A glutamate on a helix marks one end of this site, and beyond it the helical face continues through glutamines, leucines and a tyrosine. The target is a type I restriction modification DNA specificity domain-containing protein from Cyanobacteriota, possibly just one domain of it, and the binder is a 118-residue nanobody. All structures and outcomes here are computed rather than measured.

Target sequence: MSYPVHPLQDVGESIFQGLSVSRYREKGGVSELIVNVKDLDSIYINQELETIEFSSTANIDRYRLRENDVVIAIRGSLLKSAVVTKTSQGGIAGQNVAIFRPKDVKIVSPGYIAVLMRSVWIKQTFLMLQQRSSTTLPSIRVSEIRSIKVPIPEMDIQNEIVQAFLLLEQYKSLSLEAIRTRENLIETFLAELLER

Starting nanobody: EVQLVESGGGLVQPGGSLRLSCAASGYDFGDYSMGWYRQAPGKGREFVAAILTLGFTFYADSVKGRFTISRDNSKNTVYLQMNSLRAEDTAVYYCAALDFYGSNKTYWGQGTQVTVSS

Predicted complex (target, then binder):
């Protein structure tokens, strides 16, 4: 089976980098919600976001997130991605992320793009791009993200992939909780035995 | 409003079989993935099995080969056939409807008790 392959720029309305928050931060300024790499653990951003105060003269509106934007980590060792929801829309994107804004969500699911950006083959592509960088702060350029080719299958396939990913992430989370419970029991047993 | 009603739980001997059913209403059943989860006393909730909208199935390692999930979209029902039951399978079993369209919300049934005991 083959499916159509497209550069992200062809299925995106826009692709851009977030704002340098430290440069525009001002105590006593306008309060705004911020999305950074730490907010991308789940593929949907539904948690409470950090608030940062910005200069009232800062031009920040072009970094404002809309529902269905895909936020992609572009710096550091973590290659994470997540979809902006009704809860997180209106927040300001930080500088360590790029934003993919879908052209038509009926053709390209934002959840599907978020899952793909976490895939092994995309990670391998990002690692190769970082190796080409000679800077002291390796990062992925927005121009490089625009050119990444992704398969665009039918929407029911895109949705099934998102459902499978979310199920398997939940299973992983529950399994990790079970491991931590066993580790806690061992520590409790040791503490009780040694204090006798 | 999403409603899930489990049935088919009970007391069974080790090595025995049970079939759980979950009748669903209040949503378009064919658009949602369905799952079974379980919780034994003093433990966290554990994934058991899921069936996705296109029919792909997933199983926890502990039940693979013994349990089979299926769905009948005409009856808005998901099933869990449990064979070769063991004492460690004793738990309350919950049916779940998985909403992956941005909300990442899970709808739960009330649960049905399965007890595997001599």
């Amino acid at each position: 089976m083959s499916y159509p392959v497209h550069p992200l720029q062809d299925v995106g309305e826009s692709i851009f980098q977030g704002l340098s928050v430290s440069r525009y931060r001002e105590k006593g300024g306008v309060s705004e919600l911020i999305v950074n790499v730490k907010d991308l653990d789940s593929i949907y951003i539904n948690q409470e976001l950090e608030t940062i105060e910005f200069s009232s003269t800062a031009n920040i509106d072009r970094y404002r997130l809309r529902e269905n934007d895909v936020v992609i980590a572009i710096r550091g060792s973590l290659l994470k991605s997540a979809v902006v929801t009704k809860t997180s829309q209106g927040g300001i994107a930080g500088q360590n992320v790029a934003i993919f804004r879908p052209k038509d969500v009926k053709i390209v699911s934002p959840g599907y793009i978020a899952v793909l950006m976490r895939s092994v083959w995309i990670k391998q592509t990002f690692l190769m791009l970082q190796q080409r960088s000679s800077t002291t702060l390796p990062s992925i350029r927005v121009s490089e993200i625009r050119s990444i080719k992704v398969p665009i299958p039918e929407m029911d396939i895109q949705n099934e992939i998102v459902q499978a990913f979310l199920l398997l992430e939940q299973y992983k989370s529950l399994s990790l909780e079970a491991i931590r419970t066993r580790e806690n029991l061992i520590e409790t047993f040791l503490a009780e035995l040694l204090e006798r | 409003e999403v409603q899930l009603v489990e049935s088919g739980g009970g007391l069974v001997q080790p090595g025995g079989s049970l079939r759980l059913s979950c009748a669903a209403s209040g949503y378009d059943f064919g658009d949602y993935s369905m799952g079974w989860y379980r919780q034994a006393p003093g433990k966290g909730r554990e994934f058991v099995a899921a069936i996705l909208t296109l029919g792909f199935t997933f199983y926890a390692d502990s039940v693979k080969g013994r349990f089979t999930i299926s769905r009948d979209n005409s009856k808005n029902t998901v099933y869990l056939q449990m064979n070769s039951l063991r004492a460690e399978d004793t738990a309350v079993y919950y049916c779940a409807a998985l909403d992956f369209y941005g909300s990442n919300k899970t709808y739960w049934g009330q649960g049905t008790q399965v007890t595997v005991s001599s």

Numbering is sequential along each chain, not an antibody scheme. The glutamate is the target's Glu160, and the starting binder surrounds it with Leu52, Thr53, Leu54 and Phe56 of CDR2. Further along, the binder's Phe47, Ala50 and Phe58 cover target Leu167, while its framework residues Tyr37 and Asp61 hydrogen-bond to target Gln170 and Tyr171, respectively. Each mutant is made from the best design so far, the incumbent, and compared with it.

Owing to F58D, the complex is predicted to weaken greatly. Phe58 in CDR2 lies against the target's Ala164, Leu167 and Leu168, and the aspartate mutant cannot be placed on the target with confidence. A short, charged side chain is probably a poor replacement for a ring on such a nonpolar patch.

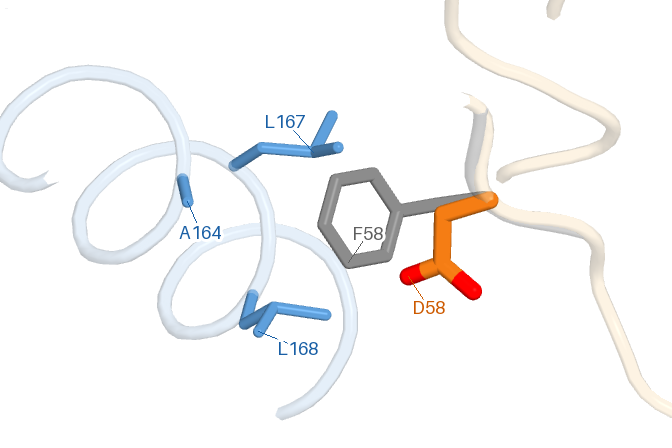
F58D overlaid on the incumbent's pose, with the old side chain in gray, the new one in orange, and target Ala164, Leu167 and Leu168 in blue. Throughout, dashed lines are the polar contacts of just the one model drawn; the text follows the consensus of the predictions, so the two can differ.

When L98F is applied, contact with the target should weaken sharply. Leu98 in CDR3 only grazes target Leu167, and with phenylalanine there is no reliable bound model. The ring may be hard to accommodate, but so light a contact does little to explain the loss.

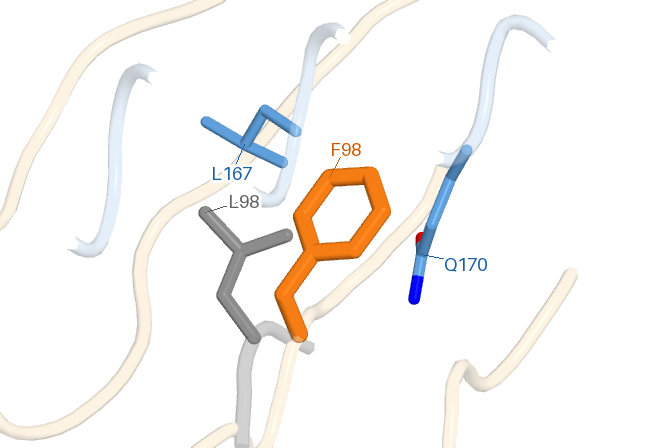
L98F beside the target's Leu167 and Gln170.

The S33Y+L98I+G102F mutant is predicted to bind much less strongly than the incumbent. Beforehand, Ser33 in CDR1 hydrogen-bonds to target Gln163, Leu98 brushes target Leu167, and Gly102 in CDR3 has no consistent partner. The mutant has no convincing placement. Tyrosine might crowd the space that serine occupied, though any of the substitutions could be responsible.

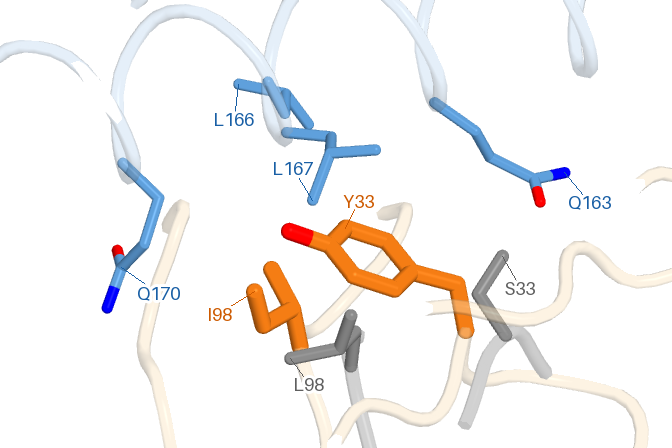
S33Y+L98I with target Gln163, Leu166, Leu167 and Gln170.

With F56S, predicted affinity for the target improves. The binder's Phe56 rests against target Glu160, whereas serine hydrogen-bonds to it through both side chain and backbone. Nearby, the binder's Thr53 gains a hydrogen bond to target Gln163. A hydroxyl plausibly suits the carboxylate better than a nonpolar ring does, and F56S is carried forward.

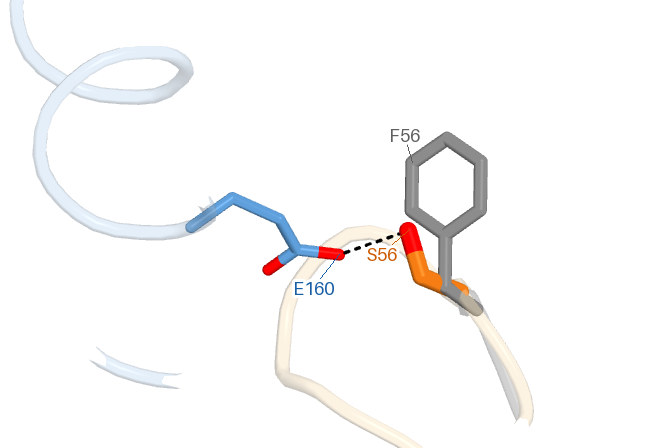
F56S next to the target's Glu160.

For this binder, F100I severely hinders predicted binding. Phe100 in CDR3 now spans target Gln163, Leu166 and Leu167, and isoleucine fails to reach Leu167. The binder's Thr53 and Leu54 also lose their hydrogen bonds to target Glu160, although Thr53 picks up a backbone bond to Gln163. This suggests that the ring helps seat the binder along the helix.

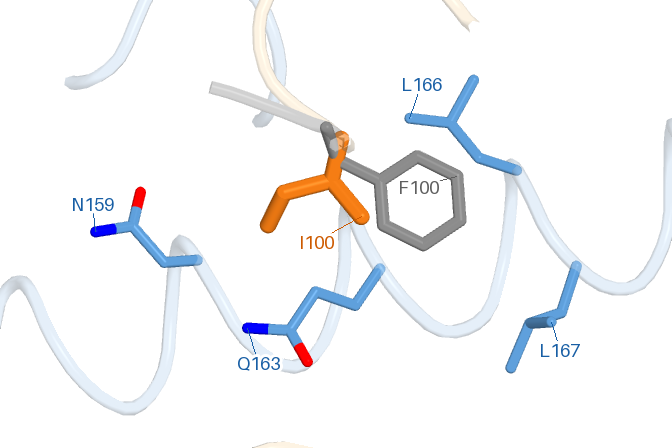
F100I among target Asn159, Gln163, Leu166 and Leu167.

If the binder is given L54W, it is expected to bind the target far worse. Leu54 nestles against the target's Asp156, Ile157 and Glu160 and makes a backbone hydrogen bond to that glutamate. No dependable complex emerges with tryptophan, perhaps because its bulk keeps CDR2 from settling around Glu160.

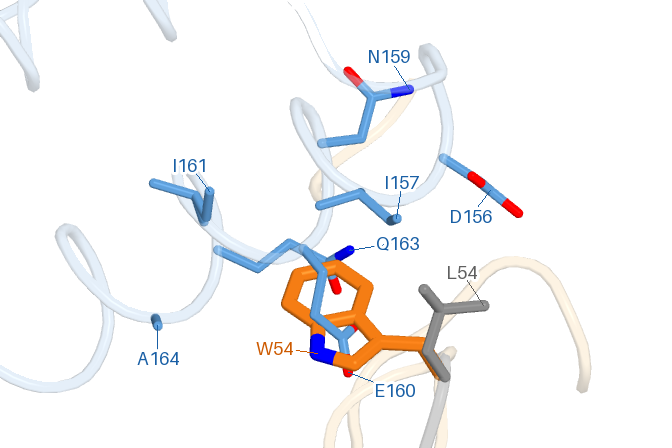
L54W superimposed on the incumbent's pose, near target residues including Asp156, Ile157 and Glu160.

Owing to S33P+Y101G, the modelled complex strengthens. Pro33 packs against target Gln163 where serine made a hydrogen bond. In CDR3, Gly101 gives up the tyrosine's contact with target Asn159 and its hydrogen bond to Gln163. Elsewhere, the binder's Thr53 gains a backbone bond to Gln163, and its Ala60 leaves target Tyr171. The glutamine may now sit more comfortably against CDR2, but the contacts do not clearly explain the gain, and neither substitution can claim it alone. Both join the incumbent.

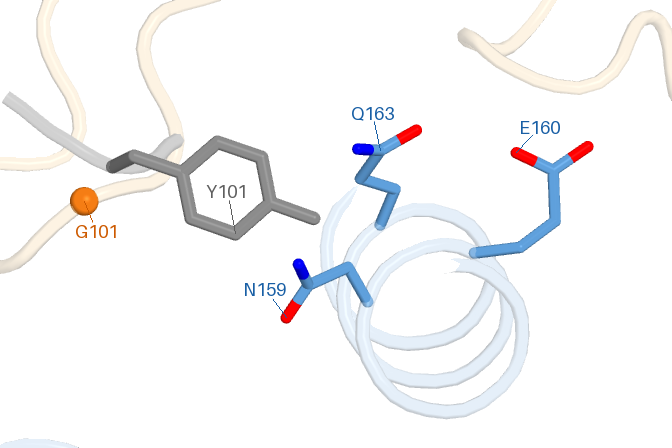
Y101G with the target's Asn159, Glu160 and Gln163.

When G55A is applied, contact with the target should persist about unchanged. Gly55 in CDR2 makes a backbone hydrogen bond to target Glu160, while alanine only skims that residue. The bond seems dispensable, perhaps because its neighbours still hold the glutamate. The incumbent keeps glycine.

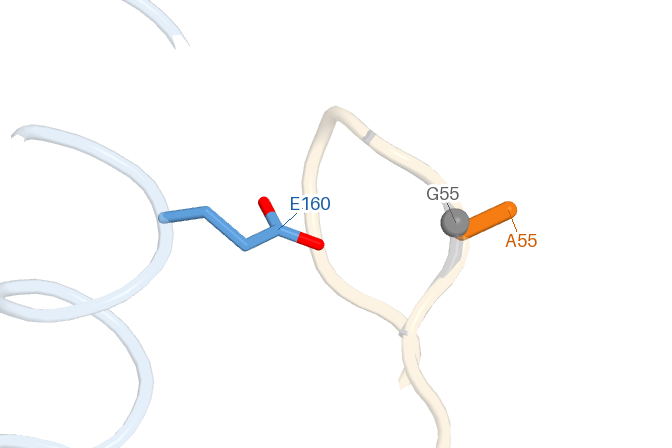
G55A alongside target Glu160.

The G102L mutant is computed to bind about as strongly as the incumbent. The binder's Gly102 by now makes a backbone hydrogen bond to Asn46, in a target loop, and leucine exchanges it for packing against Tyr44 of that loop. The trade appears roughly even, and it is not kept.

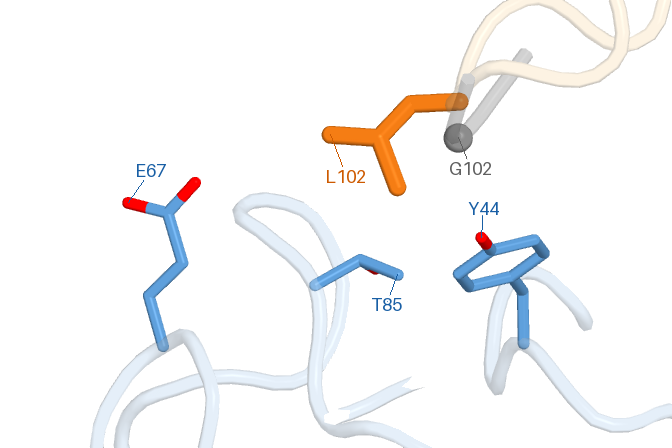
G102L with target Tyr44, Glu67 and Thr85.

With S103P, predicted affinity is more or less maintained. Neither serine nor proline at this CDR3 position touches the target consistently. The binder's Ala60 returns to target Tyr171, while its Phe100 loses contact with Gln163 and its Gly102 loses the bond to Asn46. These shifts bring no clear net change, so the incumbent stands.

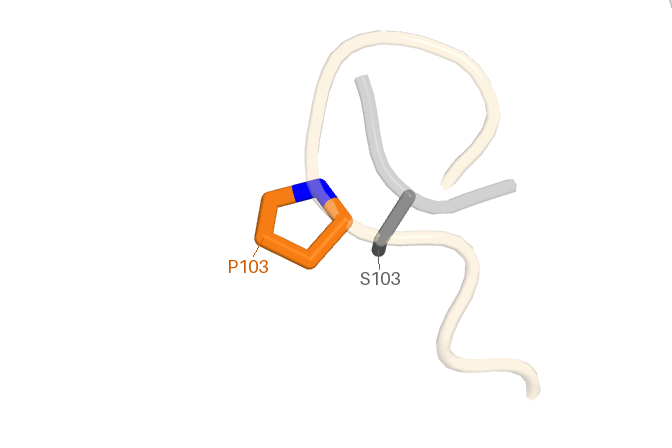
S103P, with no target residue near enough to draw.

For this binder, L52I+L54V+Y59K greatly hinders modelled binding. In the incumbent's CDR2, Leu52 covers target Glu160, Gln163 and Ala164, Leu54 covers Asp156, Ile157 and Glu160, and Tyr59 just reaches target Tyr171. The mutant yields no trustworthy bound arrangement. Isoleucine and valine branch close to the backbone and may fit the helix less well than leucine, but the lysine's effect cannot be separated from theirs.

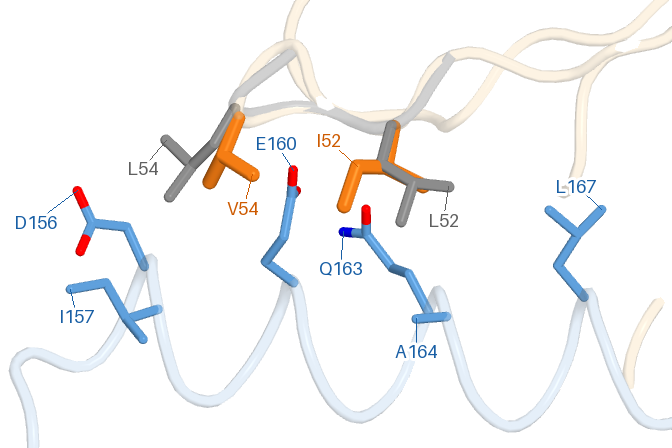
L52I+L54V laid onto the incumbent's pose, with target residues including Ile157, Glu160, Gln163 and Ala164.

If the binder is given L54I+L98F, it is predicted to bind far worse. Ile54 keeps the leucine's partners, and Phe98 presses on target Leu167 and Gln170, which Leu98 only grazes. However, the binder's Tyr37 stops packing against Gln170, and its Gly102 loses the bond to target Asn46. Since L98F also fares badly alone, a reasonable guess is that the ring disturbs its neighbours, though isoleucine may contribute.

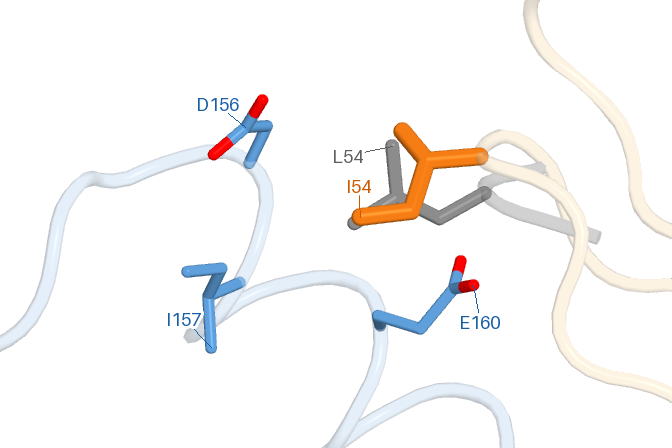
L54I against the target's Asp156, Ile157 and Glu160.

Owing to S56T+G102P+K105R, the complex is expected to strengthen. Thr56 preserves serine's side-chain and backbone hydrogen bonds to target Glu160, although neighbouring Gly55 loses its own. Pro102 retains the backbone bond to target Asn46 and adds packing against Tyr44 and Thr85. Arg105, like the lysine before it, makes no lasting contact. Proline is an appealing explanation, since it gains the packing without giving up the bond as Leu102 does, but no mutant isolates it. All three substitutions go forward.

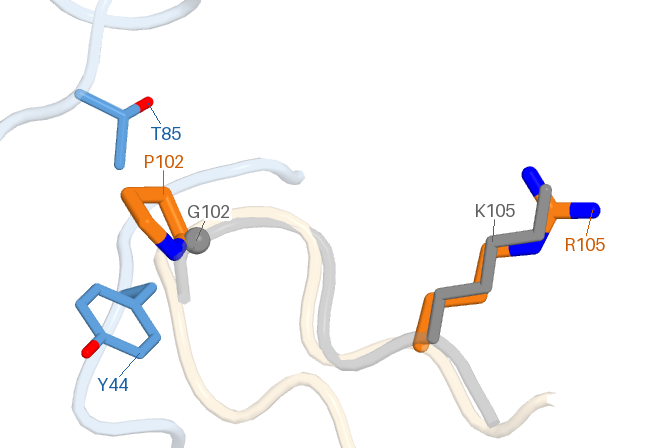
G102P+K105R, shown with target Tyr44 and Thr85.

When L52D+F100W is applied, contact with the target should weaken drastically. The incumbent's Leu52 sits on target Glu160, Gln163 and Ala164, and its Phe100 covers Gln163, Leu166 and Leu167 while making a backbone bond to Tyr44. The mutant's position on the target is uncertain. Aspartate would probably repel Glu160, and tryptophan may be too large for its slot, so either could be the cause.

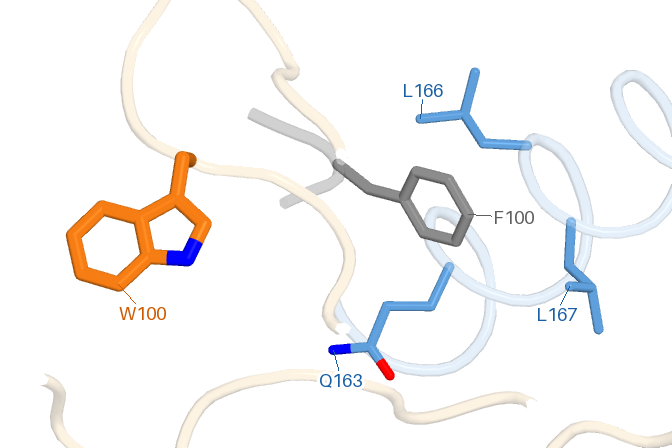
F100W overlaid on the incumbent's pose beside target Gln163, Leu166 and Leu167.

The L52T+L54G mutant is predicted to bind much more weakly than the incumbent. Thr52 adds a hydrogen bond to target Glu160 but no longer reaches Ala164, and Gly54 keeps its backbone bond while shedding all of the leucine's packing. The binder's Thr53 and Thr56 lose backbone bonds to Glu160, and its Phe47 comes off target Leu167. The new polar contact apparently cannot replace the support the leucines provide.

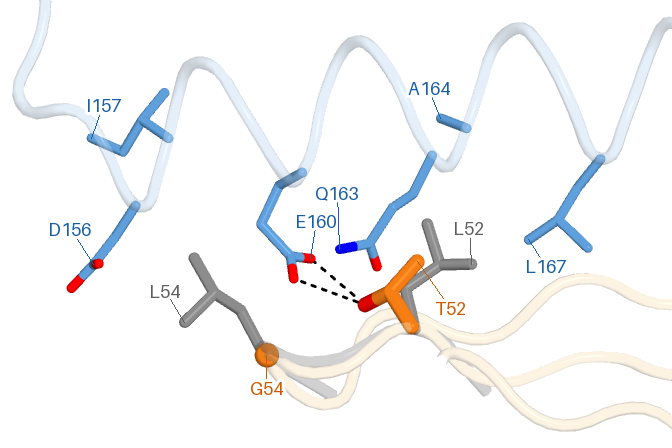
L52T+L54G with target Asp156, Ile157, Glu160, Gln163, Ala164 and Leu167.

With F58Q+L98K, predicted affinity worsens steeply. The binder's Phe58 covers target Ala164, Leu167 and Leu168, and its Leu98 lightly touches Leu167 and Gln170. No credible pose is found for the mutant. As with F58D, polar groups beside the target's leucines are a likely problem, although the blame cannot be divided here.

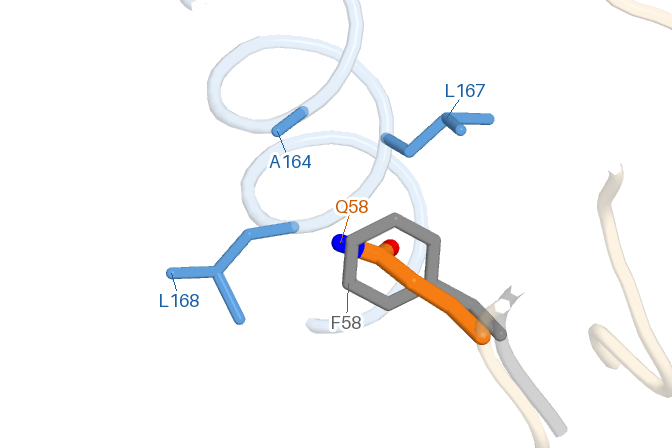
F58Q facing the target's Ala164, Leu167 and Leu168.

For this binder, F100V hinders predicted binding. Valine still touches target Gln163 and Leu166 but loses Leu167 and the backbone bond to Tyr44, and the binder's Asp61 loses its bond to target Tyr171. As with isoleucine, the smaller branched side chain seems to lack the reach of phenylalanine, so Phe100 stays.

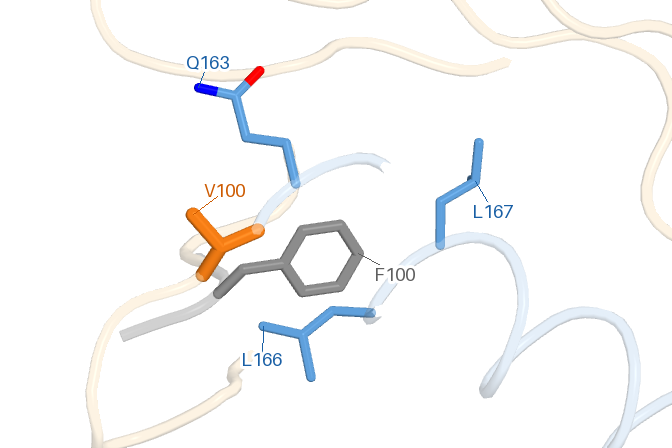
F100V near target Gln163, Leu166 and Leu167.

The best design overall is therefore S33P+F56T+Y101G+G102P+K105R relative to the start. It is predicted to bind far better than the starting nanobody, and its interface is modelled with confidence.

Final sequence: EVQLVESGGGLVQPGGSLRLSCAASGYDFGDYPMGWYRQAPGKGREFVAAILTLGTTFYADSVKGRFTISRDNSKNTVYLQMNSLRAEDTAVYYCAALDFGPSNRTYWGQGTQVTVSS

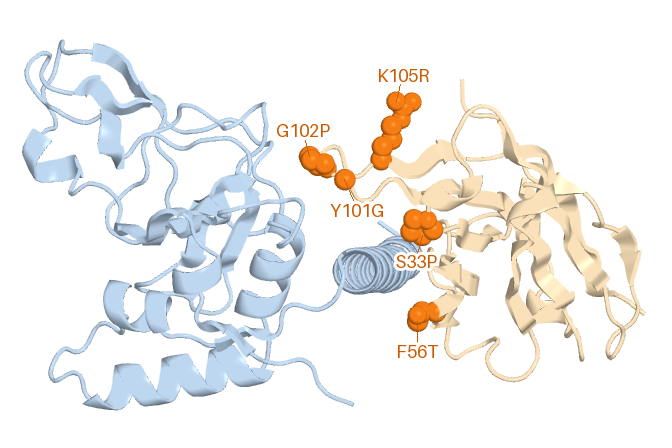
The whole final complex, with the target in pale blue, the binder in pale orange and the side chains that differ from the start as orange spheres.

For a binder to this site, the predictions favor hydrogen bonds around target Glu160, with nonpolar packing alongside. In CDR2 that means Thr53 and a small hydroxyl residue at 56, supported by leucines at 52 and 54. F56S is the one gain traced to a single substitution. Around target Leu167, they favor phenylalanine at binder positions 58 and 100 and a modest leucine at 98. The framework's Tyr37, Phe47, Ala50 and Asp61 extend the interface from target Leu167 to Leu174, though no mutant tests them. Pro33 against target Gln163, Gly101, and Pro102 against the target's loops also belong to the favored design, with the caveat that each arrives alongside other substitutions.

The predictions disfavor aspartate at binder position 58, tryptophan at 54, phenylalanine at 98 and smaller branched residues at 100. Combined mutants also caution against replacing Leu52 or adding polar side chains over the target's leucines. Keep the hydrophobic stretch of the helix covered with closely fitting side chains, and offer the glutamate hydroxyls and backbone hydrogen bonds without sacrificing the leucines that pack beside it.